The target is the Nmd3 N-terminal domain-containing protein from Planctomycetota.

Target sequence: MKKASRFNKHTRGQLSNENDPYLPPKGKGLPSVSLCKDCTAVYQNKKWFLDPKLYEKKKAMKTVNWVTCPACKKIKENVPGGIVKLKGDFLKEHKQEIMNLIRHEDERSKTYNPLKRIMKIQEKNNEIEIHTTTGTLAQRIGSILFKAYDGEVEYKKHENMKFIRVEWRR

Starting binder: QEEEEEEERERERRRELRMLFMQFLETELELEEEYERRIAAAMRQGGSEEELEELEEEYKKKLKKYLKKFRRELKRRLRRLRRQ

The predicted pose of the binder on its target:
Amino acid sequence: MKKASRFNKHTRGQLSNENDPYLPPKGKGLPSVSLCKDCTAVYQNKKWFLDPKLYEKKKAMKTVNWVTCPACKKIKENVPGGIVKLKGDFLKEHKQEIMNLIRHEDERSKTYNPLKRIMKIQEKNNEIEIHTTTGTLAQRIGSILFKAYDGEVEYKKHENMKFIRVEWRR
Amino acid sequence: QEEEEEEERERERRRELRMLFMQFLETELELEEEYERRIAAAMRQGGSEEELEELEEEYKKKLKKYLKKFRRELKRRLRRLRRQ
Repeated sequence: MKKASRFNKHTRGQLSNENDPYLPPKGKGLPSVSLCKDCTAVYQNKKWFLDPKLYEKKKAMKTVNWVTCPACKKIKENVPGGIVKLKGDFLKEHKQEIMNLIRHEDERSKTYNPLKRIMKIQEKNNEIEIHTTTGTLAQRIGSILFKAYDGEVEYKKHENMKFIRVEWRR
Repeated sequence: QEEEEEEERERERRRELRMLFMQFLETELELEEEYERRIAAAMRQGGSEEELEELEEEYKKKLKKYLKKFRRELKRRLRRLRRQ
């Protein structure tokens, strides 16, 4: 019972992202075409996406609505959706390789959803802490590390703070 | 000796459940990524709001179906592990 309930809560809140205060409520949206003034994300048909050519085309129009997209807002306010901690001797010996993989995943995820981004990376005492705008990117980082290198991975959802903590150790 | 064997059984139970959770999480992430790829492609092709909603509904149905399967598998594994 308890374990099944925890799994259900963990997956439900994460996938729907329905309680994220940085996203508009369901059924409400920004004006038809909105551009992020802080990055190149475009908002159309209730979705954010990347299209640099469309961004430049719409930027030239007088009727464009300028906003700060949810990801850039989270970055400016330093409010992560996820935190990833990397620890261990394997990490120490393979740091550059591991960080290259993580940065590649960040760039790849961004092409599909510009609201998923790494916010900051901190290195201290041979441990690495990564902050992400969304909890699912944090989980994805944990998943790719486990798939590539095995090790120990742990996921904790903090319902009161609406974010996810991931720890990978090897 | 008996206590050591019970501790080993408990470690195996935890390992099995952890692996099941990892498999579940991986599938959830794959479904989300497929959805995000299809949304991005549709947006670049000028997809209508209706087309995007159809993709979202398809994703929600797949996720719900998979969650149902996971709950059944979790119950099955918990029942089996208790009998050991």

All structures and mutation effects here are computed, not measured.

Q: Is E33→L with L74→Y predicted to be favourable or unfavourable for binding?

A: Strongly unfavourable, so the starting binder remains the incumbent. E33, in binder helix 1, forms salt bridges with target R108 and R140, which leucine cannot do. L74, in helix 2, rests against target F7. The mutant cannot be placed reliably on the target, and either mutation could be responsible.

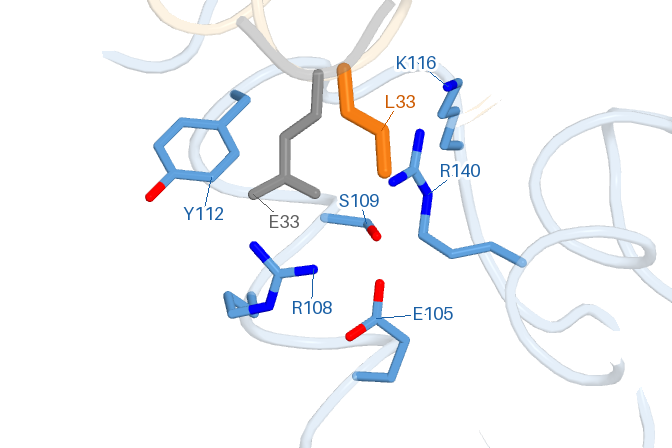
E33→L laid onto the earlier pose near target R108, Y112 and R140, with the old side chain gray, the new one orange and target residues blue. Throughout, dashed lines are the polar contacts of just the one model drawn; the discussion ignores those that don't recur across predictions.

Q: If built, would a mutant with L25→I and L52→V be expected to outbind the incumbent?

A: Most likely, yes, and it becomes the incumbent. In helix 1, I25 keeps leucine's contacts with target Q139 and Y155. In helix 2, position 52 moves from target N45 to K47. The binder shifts, and its E26 gains a salt bridge to target R140 as E33 loses one. These β-branched residues may seat it better, but neither is tested alone.

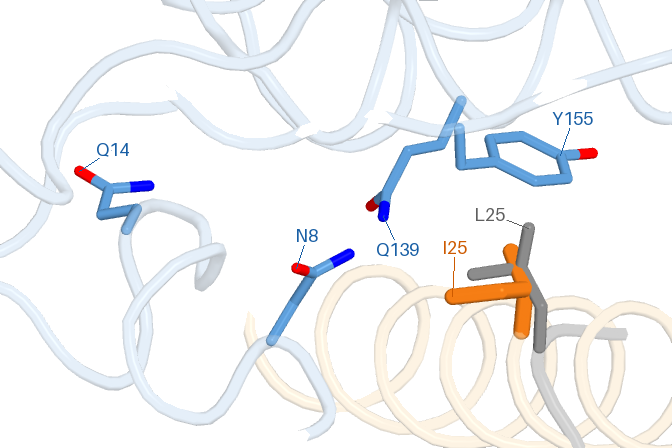
L25→I beside target Q139 and Y155.

Q: Would you expect L17→M, R44→P and E49→R to loosen the binder's hold?

A: No, the predicted hold is about the same, and the incumbent stays. Position 17 makes no lasting contact either way. Proline in helix 1 loses R44's hydrogen bonds to the target backbone at L50 and T111, while R49 in helix 2 turns attraction to target K46 into repulsion. New contacts in a shifted pose, including binder Y35 with target K47, may compensate.

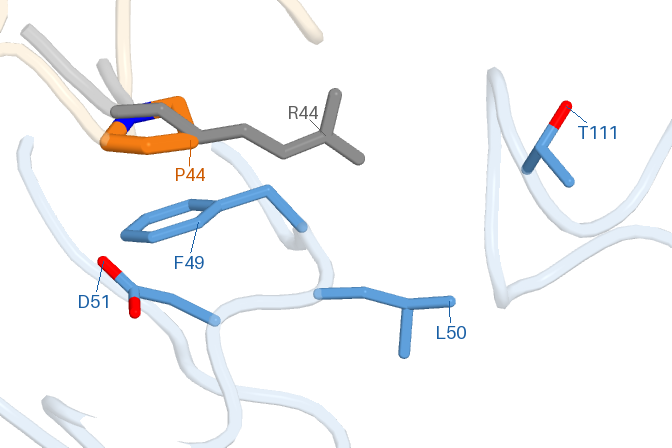
R44→P near target F49, L50, D51 and T111.

Q: Is E33→R with E56→Q predicted to help or harm binding?

A: Neither; it looks neutral and is not kept. Binder E33 and E56 (helix 2) give up their salt bridges to target R108 and K47. The mutant adopts another pose, with R33 pairing with target E129, so the tie does not show that arginine suits the original site.

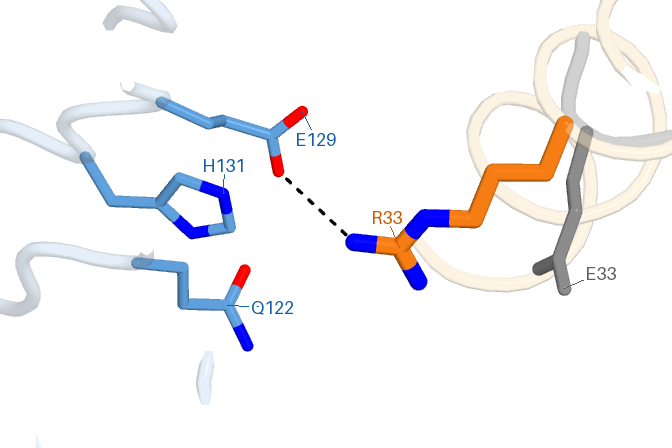
E33→R near target Q122, E129 and H131, with the old binder laid onto the new pose.

Q: Would a mutant with F24→V and E49→Y be expected to beat the incumbent?

A: Probably not; they'd be even, so the incumbent stays. The smaller valine in helix 1 touches target T11 instead of F7. Binder Y49 loses the salt bridge to target K46 but lies against both N45 and K46, suggesting that this charge pair is dispensable.

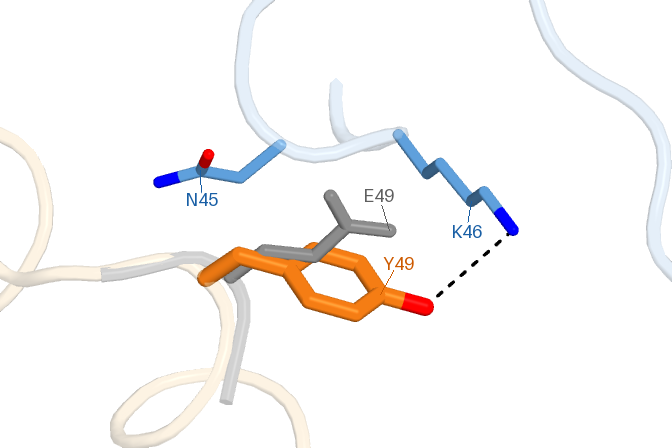
E49→Y beside target N45 and K46.

Q: Would you expect F21→H, E26→K and E36→D, all in helix 1, to weaken binding?

A: Yes, the predicted loss is large, and the mutant is dropped. Binder E26 pairs with target R140 and K147 and hydrogen-bonds to S143, whereas lysine finds no stable partner. In a different pose, D36 trades target N113 and K116 for K85, and H21 leaves target F7 for L15 and the M161 backbone. Reversing a charge beside two basic residues is a plausible cause.

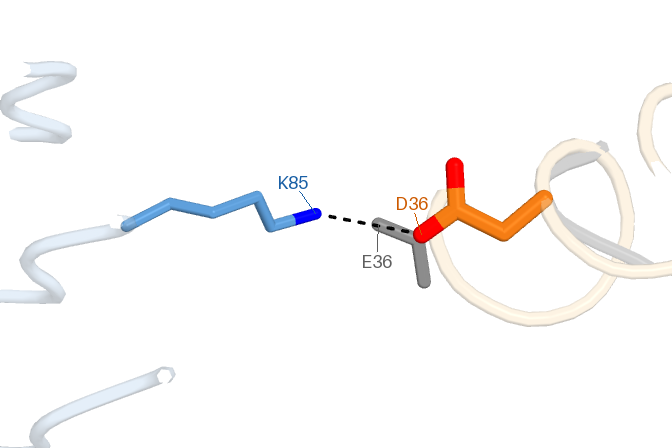
D36, from E36→D, beside target K85, with the old binder laid onto the new pose.

Q: Is R18→Y with E33→R predicted to be favourable or unfavourable?

A: Very unfavourable, and it is discarded. In helix 1, R18 only grazes target V153, while E33 pairs with target R108. No dependable pose emerges. Arginine facing R108 could be repelled, but E33→R also appeared in a neutral mutant, so it cannot simply take the blame.

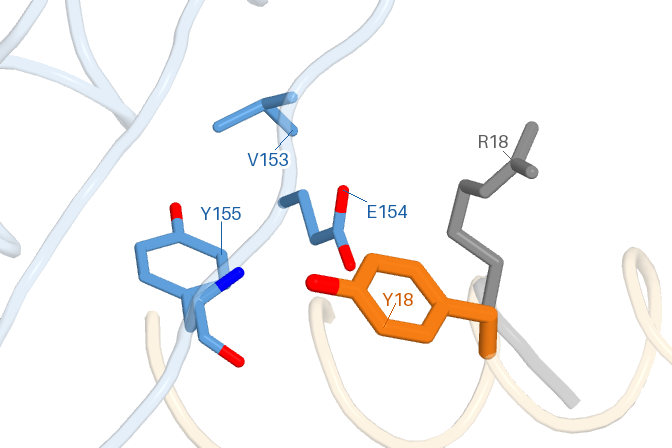
R18→Y laid onto the earlier pose near target V153, E154 and Y155.

Q: Would a mutant with A40→Y, M43→Q and S48→T be expected to outbind the incumbent?

A: Most likely, yes, and all three mutations carry forward. Late in helix 1, Y40 lies against target Y112, which alanine hardly reaches. Q43 keeps methionine's contact with target F49 and adds hydrogen bonds to N45 and the Q44 backbone. Position 48, in the binder's loop, still only brushes target N45. Binder E33 also regains target R140, and binder R44 pairs with target D51. Aromatic packing and new polar bonds may both contribute.

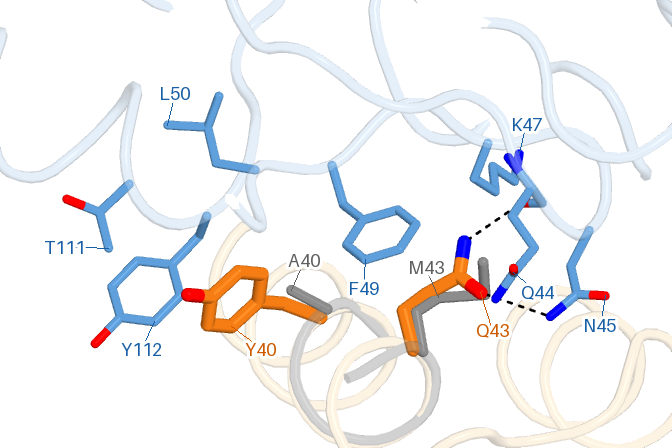
M43→Q and A40→Y near target Q44, N45, F49 and Y112.

Q: Would you expect M19→L, L29→E and E36→D to loosen the incumbent's hold?

A: Yes, it is predicted to loosen greatly, so none is kept. Along helix 1, L19 loses methionine's contact with target F146. The shorter D36 keeps target K116 but loses N113. L29 nestles among target T136, Q139 and R140; glutamate there bonds to Q139, S143 and R140, but binder E26 loses the latter two as the pose shifts. The new acid may merely compete with its neighbour.

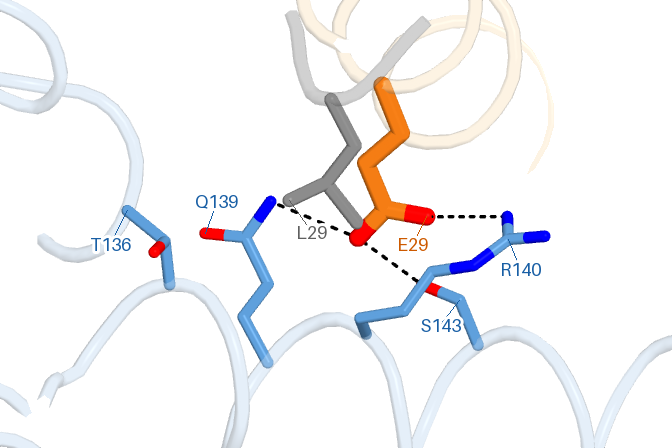
L29→E among target T136, Q139, R140 and S143.

Q: Are R18→P, E32→R and E53→G together predicted to help or harm binding?

A: They harm it greatly, and the incumbent stays. In helix 1, R32 gives up glutamate's salt bridge to target K116, reaching T136 and the Q14 backbone as the pose shifts. Binder positions 18 and 53 have little contact to lose, but proline and glycine could destabilize their respective helices.

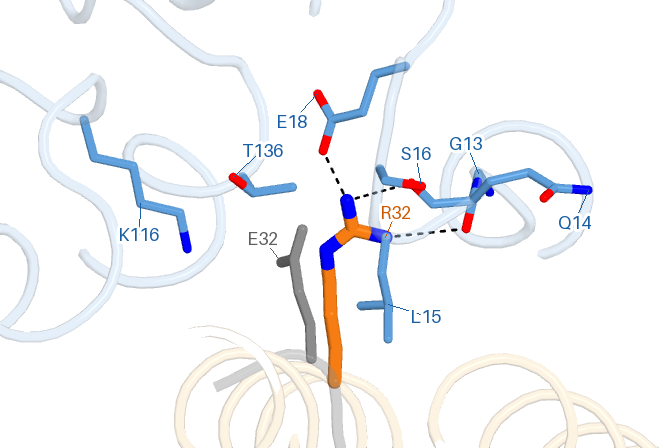
E32→R near target Q14, K116 and T136.

Q: If built, would a mutant with M19→L, Y40→F and K60→E be expected to beat the incumbent?

A: Probably not; they'd be level, and it is not adopted. Binder F40 meets target Y112 as tyrosine does, suggesting that the ring matters more than the hydroxyl. Binder L19 again loses target F146, while E60 in helix 2 gains a salt bridge to target K26. These effects may cancel, or each may be small.

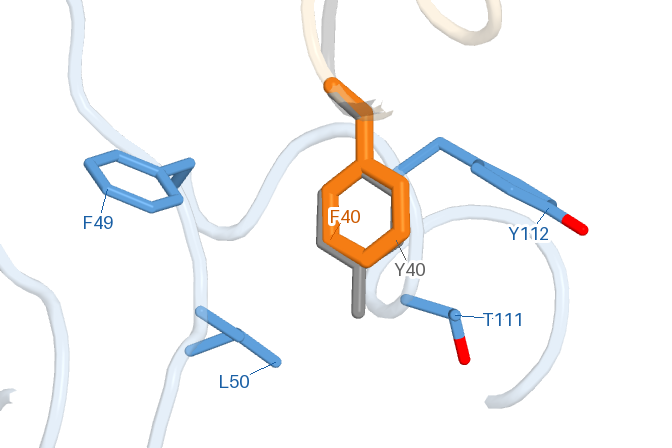
Y40→F near target F49, T111 and Y112.

Q: Would you expect Q43→E and Y59→L to weaken the binder's grip?

A: Yes, sharply in the prediction, so both are dropped. Binder E43 gains a salt bridge to target K47 but loses the hydrogen bonds to Q44 and N45, perhaps because glutamate lacks glutamine's donor group. In helix 2, L59 still touches target L15. The pose shifts, and binder I25 and L29 lose packing against target Q139, T136 and R140.

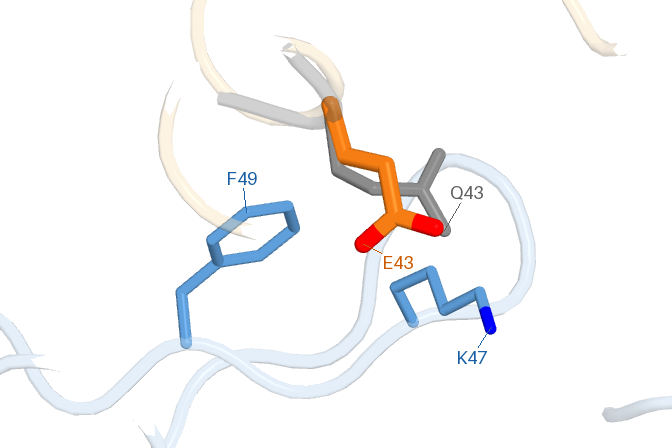
Q43→E near target K47 and F49, with the old binder laid onto the new pose.

Q: Is the combination of L29→M, E33→L and K60→R predicted to be favourable or unfavourable?

A: Unfavourable, and the incumbent stays. Binder M29 keeps target Q139 and R140 but loses T136. Binder L33 forfeits the salt bridges to target R108 and R140, and R60 brings positive charge near target K26. Poorer charge matching is a reasonable explanation.

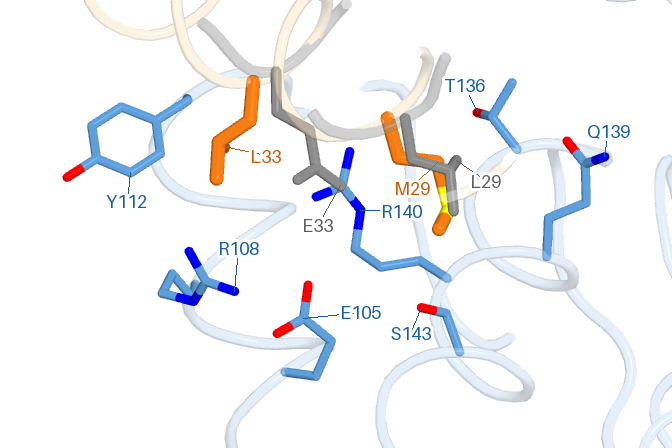
L29→M and E33→L near target R108, T136, Q139 and R140.

Q: Would a mutant with E30→M, E36→Q and E56→M be expected to outbind the incumbent?

A: Probably not; it would fall far short and is discarded. Three binder acids disappear: E30 in helix 1 skims target R140 and K147, E36 pairs with K116, and E56 pairs with K47. The mutant has no reliable pose, perhaps because it loses so much attraction to this basic surface.

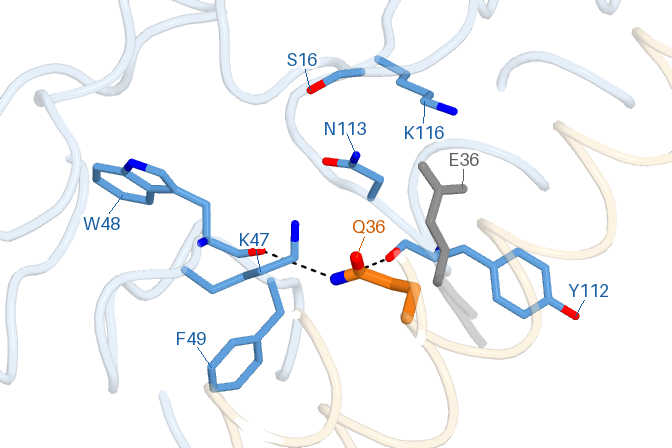
E36→Q near target Y112, N113 and K116.

Q: Would you expect E26→A and E33→F to loosen the hold?

A: Yes, the modelled hold is much looser, and neither is kept. Binder A26 loses the salt bridges to target R140 and K147 and the hydrogen bond to S143. Binder F33 lies against target R108, Y112 and R140 but offers no countercharge. The added packing apparently cannot replace two acids.

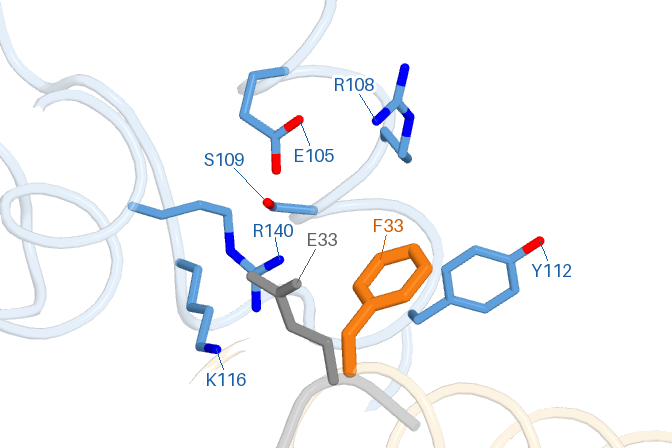
E33→F near target R108, Y112 and R140.

Q: Are E26→D, E33→M and E49→A together predicted to help or harm binding?

A: They harm it, so the incumbent stays. Binder D26 preserves glutamate's contacts with target R140, S143 and K147. Binder M33 loses both salt bridges, and A49 loses target K46. Since earlier mutants give up that K46 pairing with little effect, position 33 is the likelier cause.

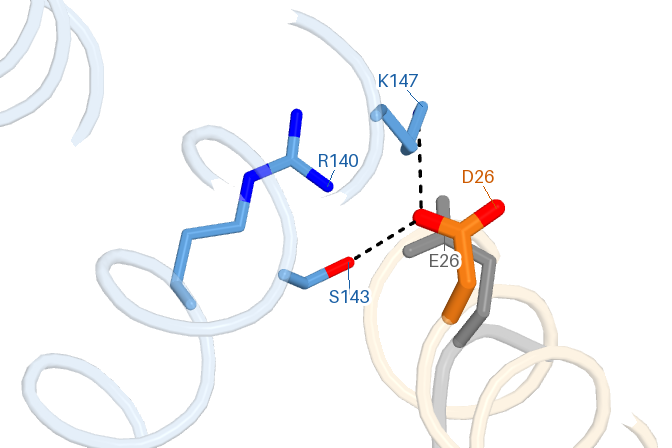
E26→D beside target R140, S143 and K147.

Q: If built, would a mutant with M22→N, K60→E and F70→Y be expected to beat the incumbent?

A: Most likely, yes, and it becomes the incumbent. In helix 1, N22 gives up methionine's contact with target F146 but stays against Y155 and hydrogen-bonds to the backbone of V153, in a target strand. Binder E60 pairs with target K26, while position 70 in helix 2 has no lasting contact either way. Binder F21 and E26 newly engage target Y155, though E26 loses R140. K60→E also appeared in a neutral mutant, so the gain may depend on its companions.

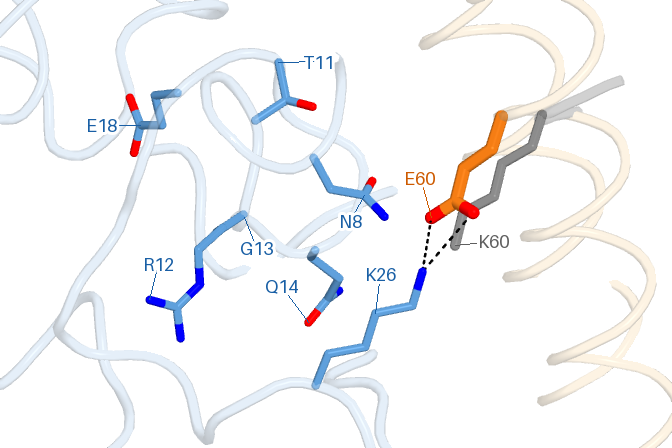
K60→E near target R12, E18 and K26.

The best design overall carries L25→I, L52→V, A40→Y, M43→Q, S48→T, M22→N, K60→E and F70→Y, and is predicted to bind far better than the starting binder.

Final binder: QEEEEEEERERERRRELRMLFNQFIETELELEEEYERRIYAAQRQGGTEEEVEELEEEYEKKLKKYLKKYRRELKRRLRRLRRQ

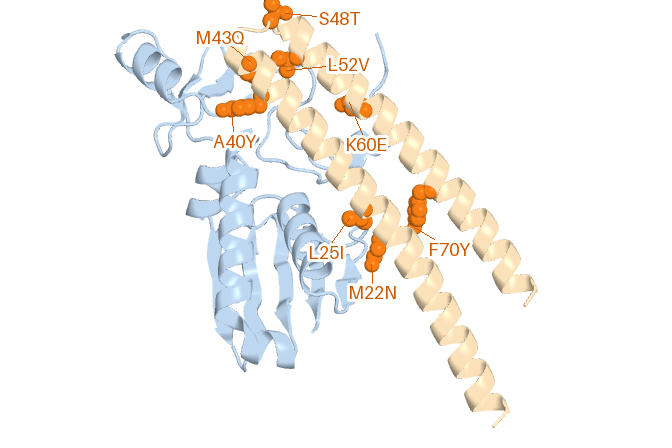
The final complex, with the target pale blue, the binder pale orange and side chains that differ from the start as orange spheres.

The predictions favour a binder whose first helix presents acids to the target's basic residues: E26 to K147, E33 to R108, and E32 and E36 to K116. Helix 2 adds E56 against target K47 and E60 against K26, while the charge at binder position 49 seems less important.

Alongside the acids, the predictions favour nonpolar packing: binder F21 and I25 against target Y155, L29 among T136, Q139 and R140, V52 against N45 and K47, and an aromatic ring at position 40 against Y112. Neutral amides at binder positions 22 and 43 can hydrogen-bond to the target backbone at V153 and Q44.

The predictions discourage hydrophobic residues at binder position 33, losing the acid at 26, shortening or neutralizing E36, and reversing the charge at 32. Extra acids at 29 or 43 also accompany large predicted losses, despite forming salt bridges. Every mutant combines several mutations, so these preferences remain inferences.